Interviewer: What is the target, and where does the binder sit?

Designer: It is a UPF0175 family protein from Bacteria, and the sequence may be only one domain of it. The binder is a minibinder, a small helical protein. Its site is mostly helical, with greasy patches, a few acidic residues and some exposed loop backbone.

Interviewer: Here are the two starting sequences.
Target: MALSLDVQIPEHLKTTLELAGYSPETLSREARRTLAAYLYTRNILTLAQAAELADMPVREFIPFLAGMGLPVINYPPDELAHDIESIEWQIQER
Starting binder, the first parent sequence: SEIMYLIAARVFLKVVPQGDEDAYPELALFLQDLVREYEAAGEGESEEARLLRRMAAYIEEQM

Backbone model:
Amino acid sequence: MALSLDVQIPEHLKTTLELAGYSPETLSREARRTLAAYLYTRNILTLAQAAELADMPVREFIPFLAGMGLPVINYPPDELAHDIESIEWQIQER
Amino acid sequence: SEIMYLIAARVFLKVVPQGDEDAYPELALFLQDLVREYEAAGEGESEEARLLRRMAAYIEEQM
């Protein structure tokens, strides 16, 4: 059985969102995508699972994560160098 | 771009150790597309492009 969520938008915010161009359908889509990205960054969902929740191919979901700024907002230079080292170790293990 | 390179690194480091094989075909396509962006920008021989090619090849070999 699918899990269904009920999100109530306070009535006084409805006009603001409509003026910004949101409909219930686009709000629902953005909510799914945002939740998927959050659960992925929290290591609750794998990349494939999060992309499925977002209703996006993984290839599209990866740039979506970048557009949200989550991985690049606090990516210190020493962490990048460490990550590159880790990738090279992973590749060489084969 | 630099942002795409950074996300590619982080995604690779989560996907490969986890064995998230369902993501492999699309991750490989993402990496190949990113390499082509570097080549189109004249950066095909950069350190970034070289690593991205090796990452894509690694994923493809696991498929």
């Amino acid at each position: 059985m699918a899990l269904s969520l009920d999100v109530q938008i306070p009535e006084h915010l409805k006009t603001t969102l409509e003026l910004a161009g949101y409909s219930p359908e686009t709000l629902s889509r953005e909510a799914r995508r945002t939740l998927a990205a959050y659960l992925y960054t929290r290591n609750i969902l794998t990349l494939a699972q999060a992309a499925e929740l977002a209703d996006m191919p993984v290839r599209e979901f990866i740039p979506f994560l970048a557009g949200m700024g989550l991985p690049v907002i606090n990516y210190p230079p020493d962490e990048l160098a460490h990550d590159i080292e880790s990738i090279e170790w992973q590749i060489q293990e084969r | 771009s630099e942002i795409m390179y950074l996300i590619a690194a982080r995604v690779f480091l989560k996907v490969v150790p986890q064995g998230d094989e369902d993501a492999y075909p699309e991750l490989a396509l993402f990496l190949q597309d990113l390499v082509r962006e570097y080549e189109a920008a004249g950066e095909g021989e950069s350190e970034e492009a070289r690593l991205l090619r090796r990452m894509a090849a690694y994923i493809e070999e696991q498929m």

Designer: Everything we discuss, the contacts and the verdicts alike, is a structure prediction model's opinion of the interface; none of it is measured at the bench. In the starting model, the binder's first helix does most of the work, running from target Pro63 and Tyr75 past Ile87 to Tyr40 and Leu47. The second helix covers Val58, Arg59 and Ile62, and the third adds contacts near Ile84, Ile87 and Ile91.

Interviewer: Start with F30M. Phe30 is on the binder's second helix, against target Ile62 and Pro63. What does methionine do there?

Designer: The variant is a poorer predicted binder, so the parent sequence stands. The model can't place Met30 with confidence, which leaves no new contacts to compare. Perhaps the flexible methionine fills the greasy spot less well than the flat aromatic ring.

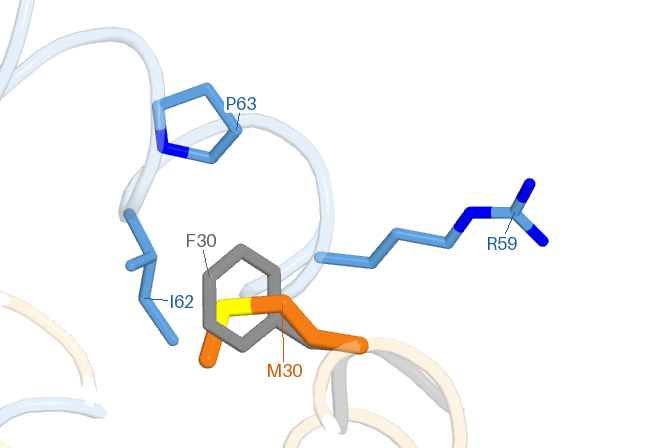
Close-up of F30M, with the binder's old side chain in gray, the new one in orange, and target Arg59, Ile62 and Pro63 in blue. Dashes in these pictures mark polar contacts in a single prediction; the description keeps to bonds found in a majority of the models.

Interviewer: Next is L6E. Leu6, on the first helix, packs against target Tyr75 and Leu80.

Designer: Computed binding stays about level, and the mutation is not carried forward. Glu6 keeps its contact with Leu80 but loses Tyr75. The carbon chain of glutamate can still lie against a leucine, which may be why a charge is tolerated here.

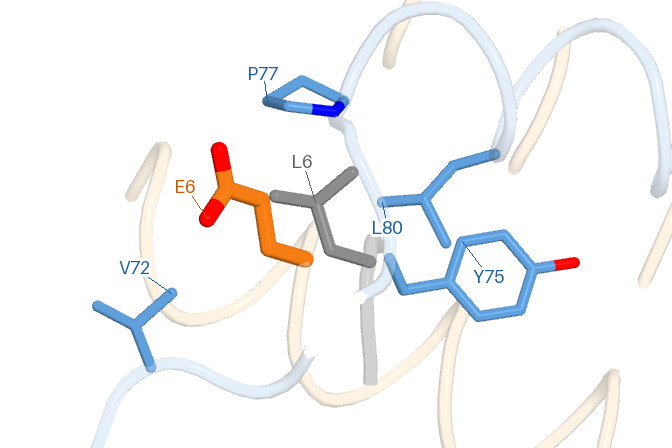
Close-up of L6E on the binder, with target Val72, Tyr75, Pro77 and Leu80.

Interviewer: Now three together: R10K + D20N + R54L. What do the old residues do?

Designer: Arg10 packs on target Tyr75 and forms salt bridges with Glu79 and Asp83. Asp20, in a loop, packs on Thr46 and hydrogen-bonds to the backbone of Leu47 and Ala48. Arg54, on the third helix, only grazes Glu88, Ile91 and Gln92.

Interviewer: And the combination?

Designer: It is inferior to the parent sequence by the score, and is dropped. None of the new side chains is placed confidently. Asparagine's lack of charge could weaken the loop contact, but the three mutations can't be separated.

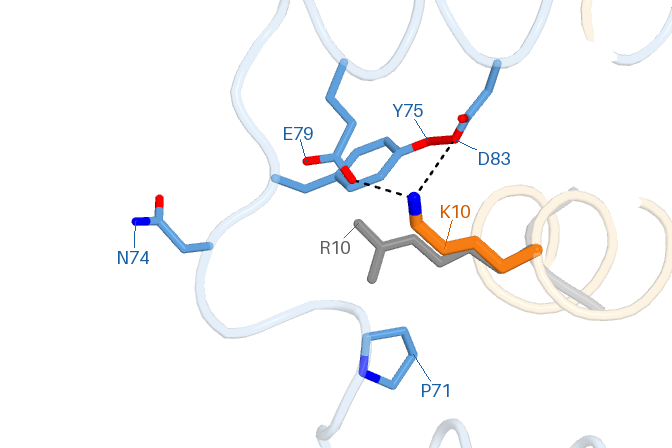
Close-up of R10K on the binder, with target Pro71, Asn74, Tyr75, Glu79 and Asp83.

Interviewer: Another trio: L6R + L27P + Y58F. Leu6 we have met. And the other two?

Designer: Leu27, on the second helix, makes slight contact with target Val58 and Ile62. Tyr58, on the third, packs on Gln90 and Ile91. Together, the mutations are expected to reduce affinity, so the parent sequence is unchanged. The new contacts are too uncertain to read. Proline tends to disrupt helices, so L27P is a plausible culprit, though nothing here isolates it.

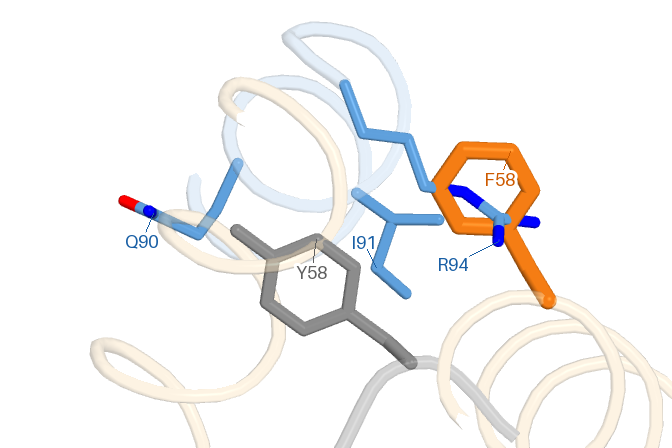
Close-up of Y58F on the binder, laid onto the earlier design's pose, with target Gln90, Ile91 and Arg94.

Interviewer: What about K14Q? Lys14 sits on the first helix.

Designer: Lys14 packs on target Tyr40, hydrogen-bonds to that residue's backbone, and also hydrogen-bonds to Asn43. With glutamine, the score hardly moves, and lysine stays. Gln14 still packs on Tyr40 and now hydrogen-bonds to its side chain, but the Asn43 bond is gone, as is Ile7's packing on Ile62. Glutamine is polar too, so it can plausibly replace part of what lysine does.

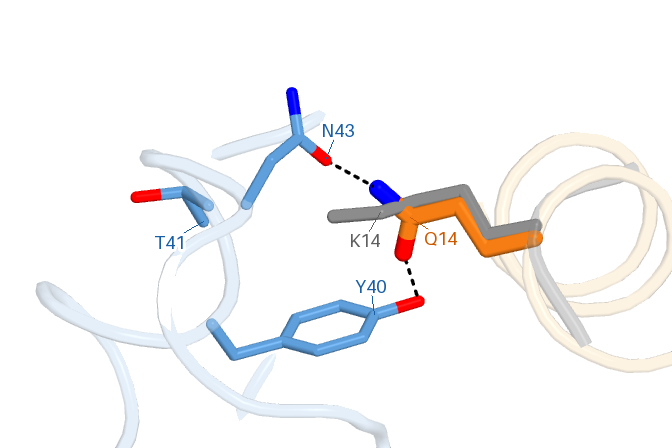
Close-up of K14Q on the binder, with target Tyr40, Thr41 and Asn43.

Interviewer: Then E61V. Glu61, near the end of the third helix, forms a salt bridge with target Arg94.

Designer: The variant is predicted to bind about as well as the parent sequence, which is kept. Val61 has no lasting contact with the target, while Ala23 picks up packing on Val58. The lost salt bridge seems to count for little in this prediction.

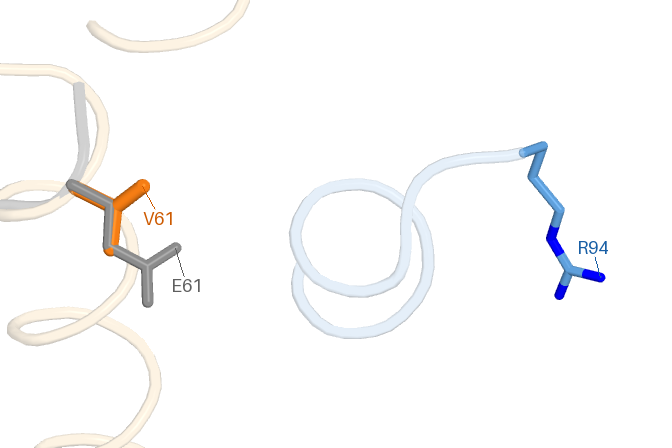
Close-up of E61V on the binder, with target Arg94.

Interviewer: E26K reverses a charge on the second helix. What does Glu26 touch?

Designer: It packs on target Val58 and Arg59, forms a salt bridge with Arg59 and hydrogen-bonds to its backbone. Computed binding goes down with lysine, and Glu26 remains. Lys26 has no reliable placement, but a positive charge facing Arg59 would be expected to repel it.

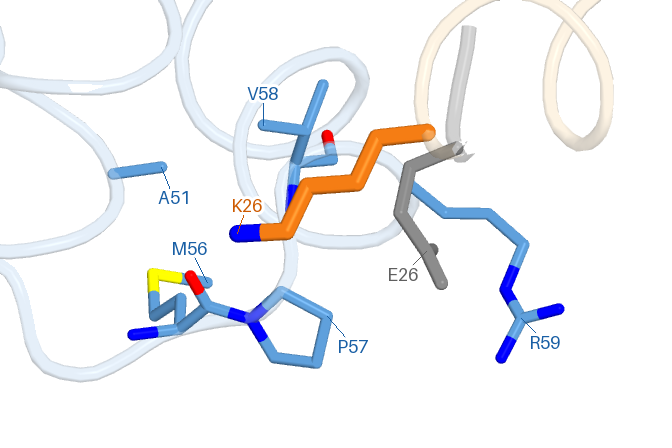
Close-up of E26K on the binder, laid onto the earlier design's pose, with target Ala51, Met56, Pro57, Val58 and Arg59.

Interviewer: Back to position 30 with F30S, a small polar side chain where Phe30 packs on Ile62 and Pro63.

Designer: This one is also a poorer predicted binder than the parent sequence, which keeps its phenylalanine. The model is unsure where Ser30 goes. Serine is too small and polar to replace an aromatic ring on a greasy surface, which probably explains the drop.

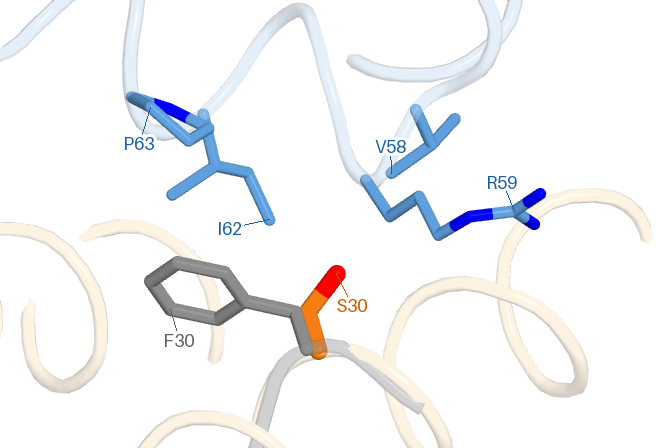
Close-up of F30S on the binder, with target Val58, Arg59, Ile62 and Pro63.

Interviewer: K14R keeps the positive charge at position 14. Lysine there bonds to Tyr40's backbone and to Asn43. How does arginine compare?

Designer: It is expected to enhance affinity, and the variant becomes the new parent sequence. Arg14 keeps lysine's contacts, adds a hydrogen bond to the backbone of Leu45, and packs on Asn43 as well as Tyr40. Arginine's larger head group can form more hydrogen bonds at once, which likely helps on this polar edge.

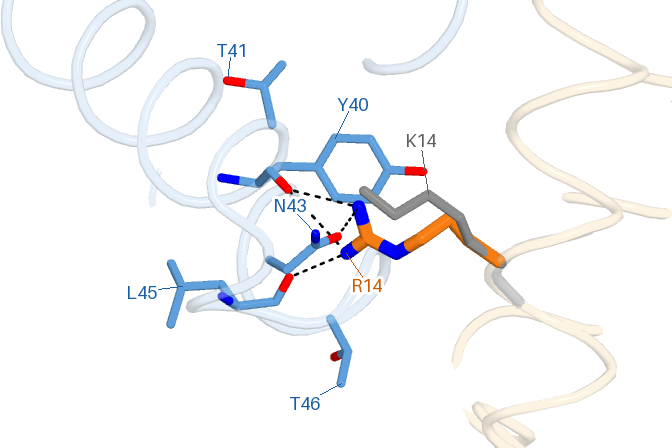
Close-up of K14R on the binder, with target Tyr40, Thr41, Asn43, Leu45 and Thr46.

Interviewer: With Arg14 in place, E26G removes the side chain that packs on Val58 and Arg59 and holds Arg59 through a salt bridge and a backbone hydrogen bond.

Designer: By the score, the variant is far superior, and it becomes the parent sequence. The contacts don't explain why. Gly26 just brushes Val58 and Arg59, Asp20 loses its packing on Thr46, and binder Arg36 now sits near Arg59, a pairing of like charges. The one visible gain is Ile7 packing on Ile73.

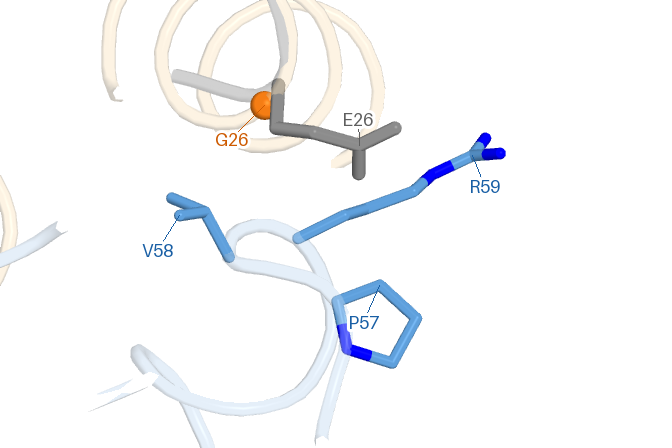
Close-up of E26G on the binder, with target Pro57, Val58 and Arg59.

Interviewer: Next comes R10H + V15L + L51Q. What is at stake?

Designer: Arg10 packs on and hydrogen-bonds to target Tyr75, and bridges to Glu79 and Asp83. Val15 packs on Leu47, and Leu51, on the third helix, on Ile84. The triple change is predicted to bind far less well, so it goes no further. No new contacts can be read with confidence. Histidine carries less positive charge than arginine, and glutamine is a polar swap for a greasy leucine; either could hurt, but the blame can't be divided.

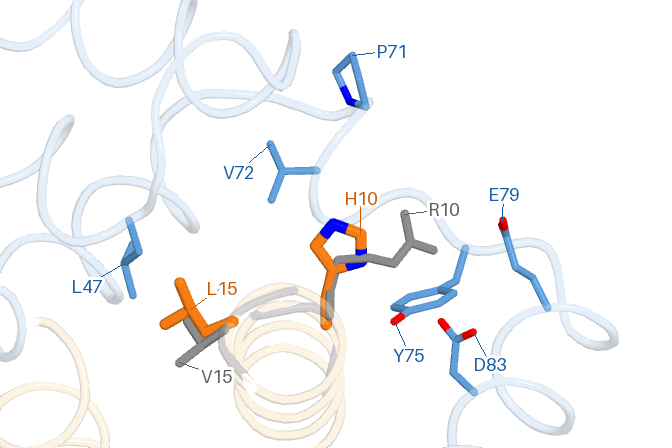
Close-up of R10H and V15L on the binder, laid onto the earlier design's pose, with target Leu47, Pro71, Val72, Tyr75, Glu79 and Asp83.

Interviewer: A23L puts a bigger greasy residue at the start of the second helix, where Ala23 packs on Leu47, Ala48 and Val58.

Designer: Computed binding falls sharply, and alanine stays. Leu23 still reaches Leu47 and Ala48, but not Val58. Elsewhere, Ile3 and Leu6 gain Val72 and Ile7 gains Pro71, while Ile7 loses Ile73 and Arg14 loses both its packing on Asn43 and its bond to Leu45's backbone. The likely reason is size: leucine may be too bulky for a spot that alanine fits.

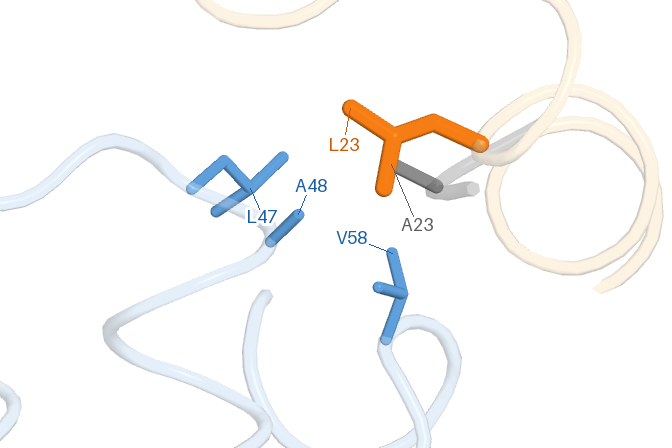
Close-up of A23L on the binder, with target Leu47, Ala48 and Val58.

Interviewer: What of I7L? Ile7, on the first helix, packs on target Ile62, Ala66, Val72 and Ile73.

Designer: The two score about the same, and Ile7 is retained. Leu7 trades Ile73 for Leu65, and Phe12 adds packing on Ile91. The side chains are equally large and greasy, so a near tie is unsurprising.

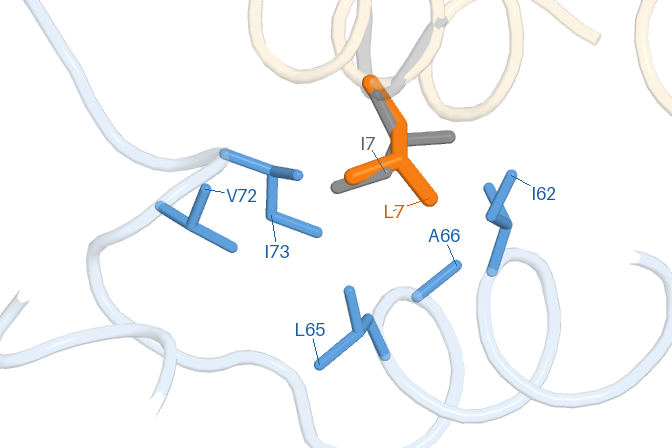
Close-up of I7L on the binder, with target Ile62, Leu65, Ala66, Val72 and Ile73.

Interviewer: L29P, then. Leu29 packs on target Arg59 from the second helix.

Designer: The variant is a much poorer predicted binder, and the parent sequence holds. Pro29 still packs on Arg59, and Asp20 even regains Thr46, though Ile7 loses Ile73 and Ala23 loses Ala48. The trouble may lie in the binder's own fold, because proline fits badly inside a helix.

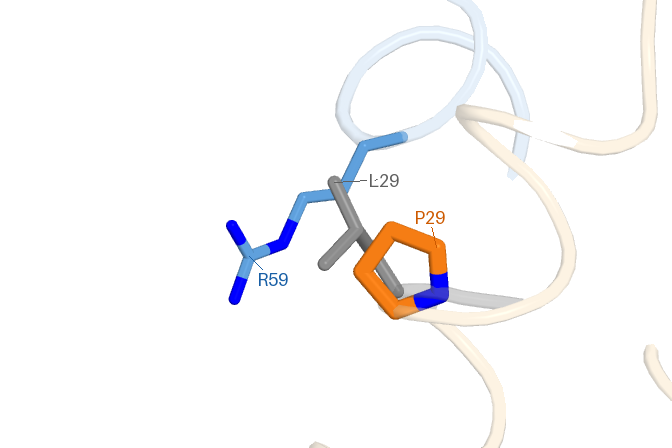
Close-up of L29P on the binder, with target Arg59.

Interviewer: Position 7 again: I7V trims Ile7, with its four contacts at Ile62, Ala66, Val72 and Ile73.

Designer: No real change is predicted, so isoleucine remains. Val7 packs on Ala66 alone. It is smaller but still greasy, and this position seems to tolerate the lost reach.

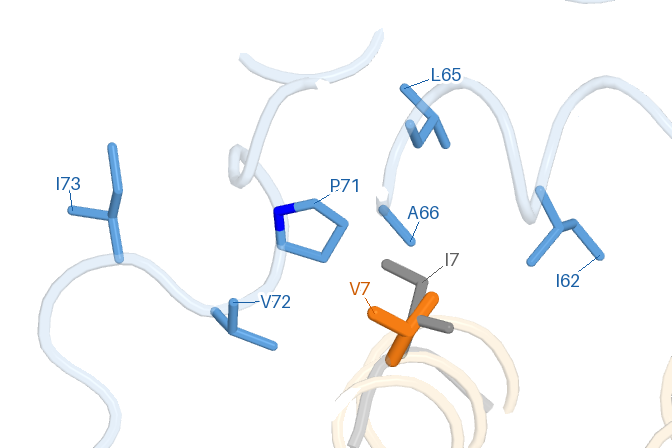
Close-up of I7V on the binder, with target Ile62, Leu65, Ala66, Pro71, Val72 and Ile73.

Interviewer: Now M4Q + L13A + R14D, all on the first helix. What does the parent sequence have there?

Designer: Met4 packs on target Pro63 and Ala66, and Leu13 on Asp83, Ser86 and Ile87. Arg14 holds Tyr40, Asn43 and the backbone of Leu45. Changing all three is expected to reduce affinity severely, and none is kept. Gln4 hydrogen-bonds to Ala66's backbone, Ala13 reaches only Asp83, and Asp14 bonds to Tyr40's side chain alone. The whole pose shifts, and Ile7 loses Ile62 and Ala66. Lost greasy surface and a reversed charge are both plausible causes, but they come as a package.

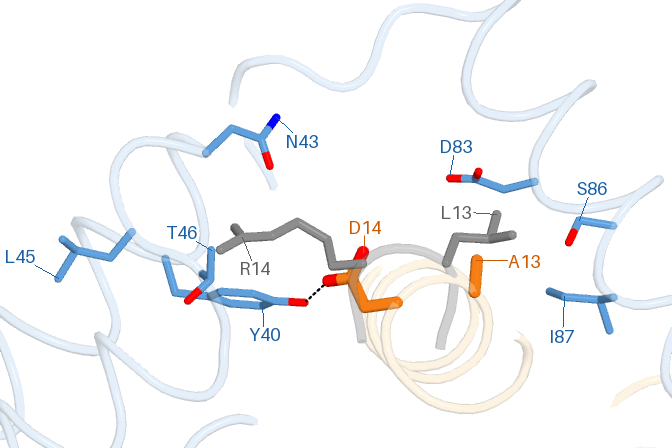
Close-up of L13A and R14D on the binder, with target Tyr40, Asn43, Leu45, Thr46, Asp83, Ser86 and Ile87.

Interviewer: And I7A + A9V + P17F? Ile7's contacts are familiar by now.

Designer: Ala9 has slight contact with target Tyr75, Ile84 and Ile87, and Pro17 with Gln90. The combination is a better predicted binder, and the parent sequence takes on all three mutations. Ala7 now packs on Pro71, and Val9 on Leu80 and Ile87, while Phe17 has no steady contact. Leu6 gains Val72. Arg10 packs on Pro71 and hydrogen-bonds to its backbone, but gives up its salt bridge with Asp83. Valine's extra greasy surface may contribute, though no single mutation can claim the gain.

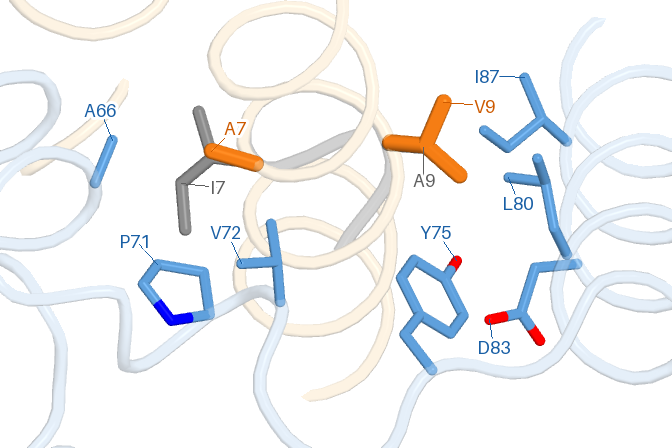
Close-up of I7A and A9V on the binder, with target Ala66, Pro71, Val72, Tyr75, Leu80, Asp83 and Ile87.

Interviewer: So which sequence ends up on top?

Designer: That same variant, which carries K14R + E26G + I7A + A9V + P17F relative to the start. It is predicted to bind far better than the starting design, and the model is confident of its interface.
Best binder: SEIMYLAAVRVFLRVVFQGDEDAYPGLALFLQDLVREYEAAGEGESEEARLLRRMAAYIEEQM

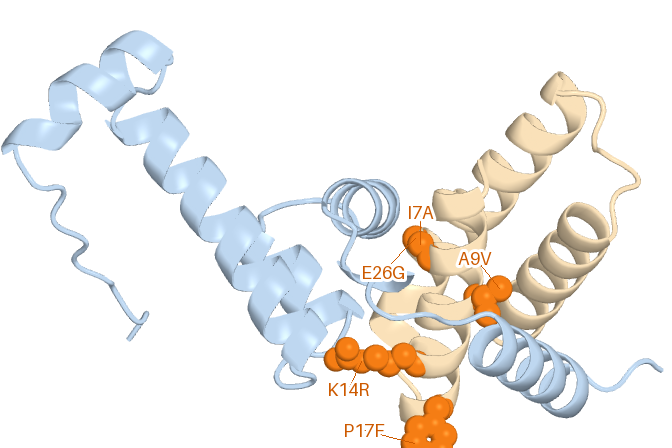
The whole final complex, with the target in pale blue, the binder in pale orange, and the side chains that differ from the start as orange spheres.

Interviewer: What does this target want from a binder?

Designer: The predictions favor a greasy first helix with positive charge at two places. Position 14 is the clearest: arginine beats lysine beside Tyr40, Asn43 and Leu45's backbone, glutamine roughly matches lysine, and aspartate appears only in a group that fares badly. Arg10 sits well beside Tyr75 and Glu79, but its replacements are tested only in company, so its importance is likely rather than shown. The same caution covers Met4 and Leu13.

On the second helix, keep phenylalanine at 30, against Ile62 and Pro63, since both methionine and serine score worse. Keep position 23 small, and keep proline out of position 29. At 26, glycine is strongly favored over glutamate, and lysine looks unfavorable, even though glycine gives up contacts.

Some places are forgiving. Position 7 accepts leucine or valine with little change, and alanine within a better combination. Leu6 can become glutamate, and Glu61 valine, at little predicted cost. The broader lesson is that counting contacts isn't enough: E26G loses several and gains the most, while L29P keeps its own contact and still falls far behind.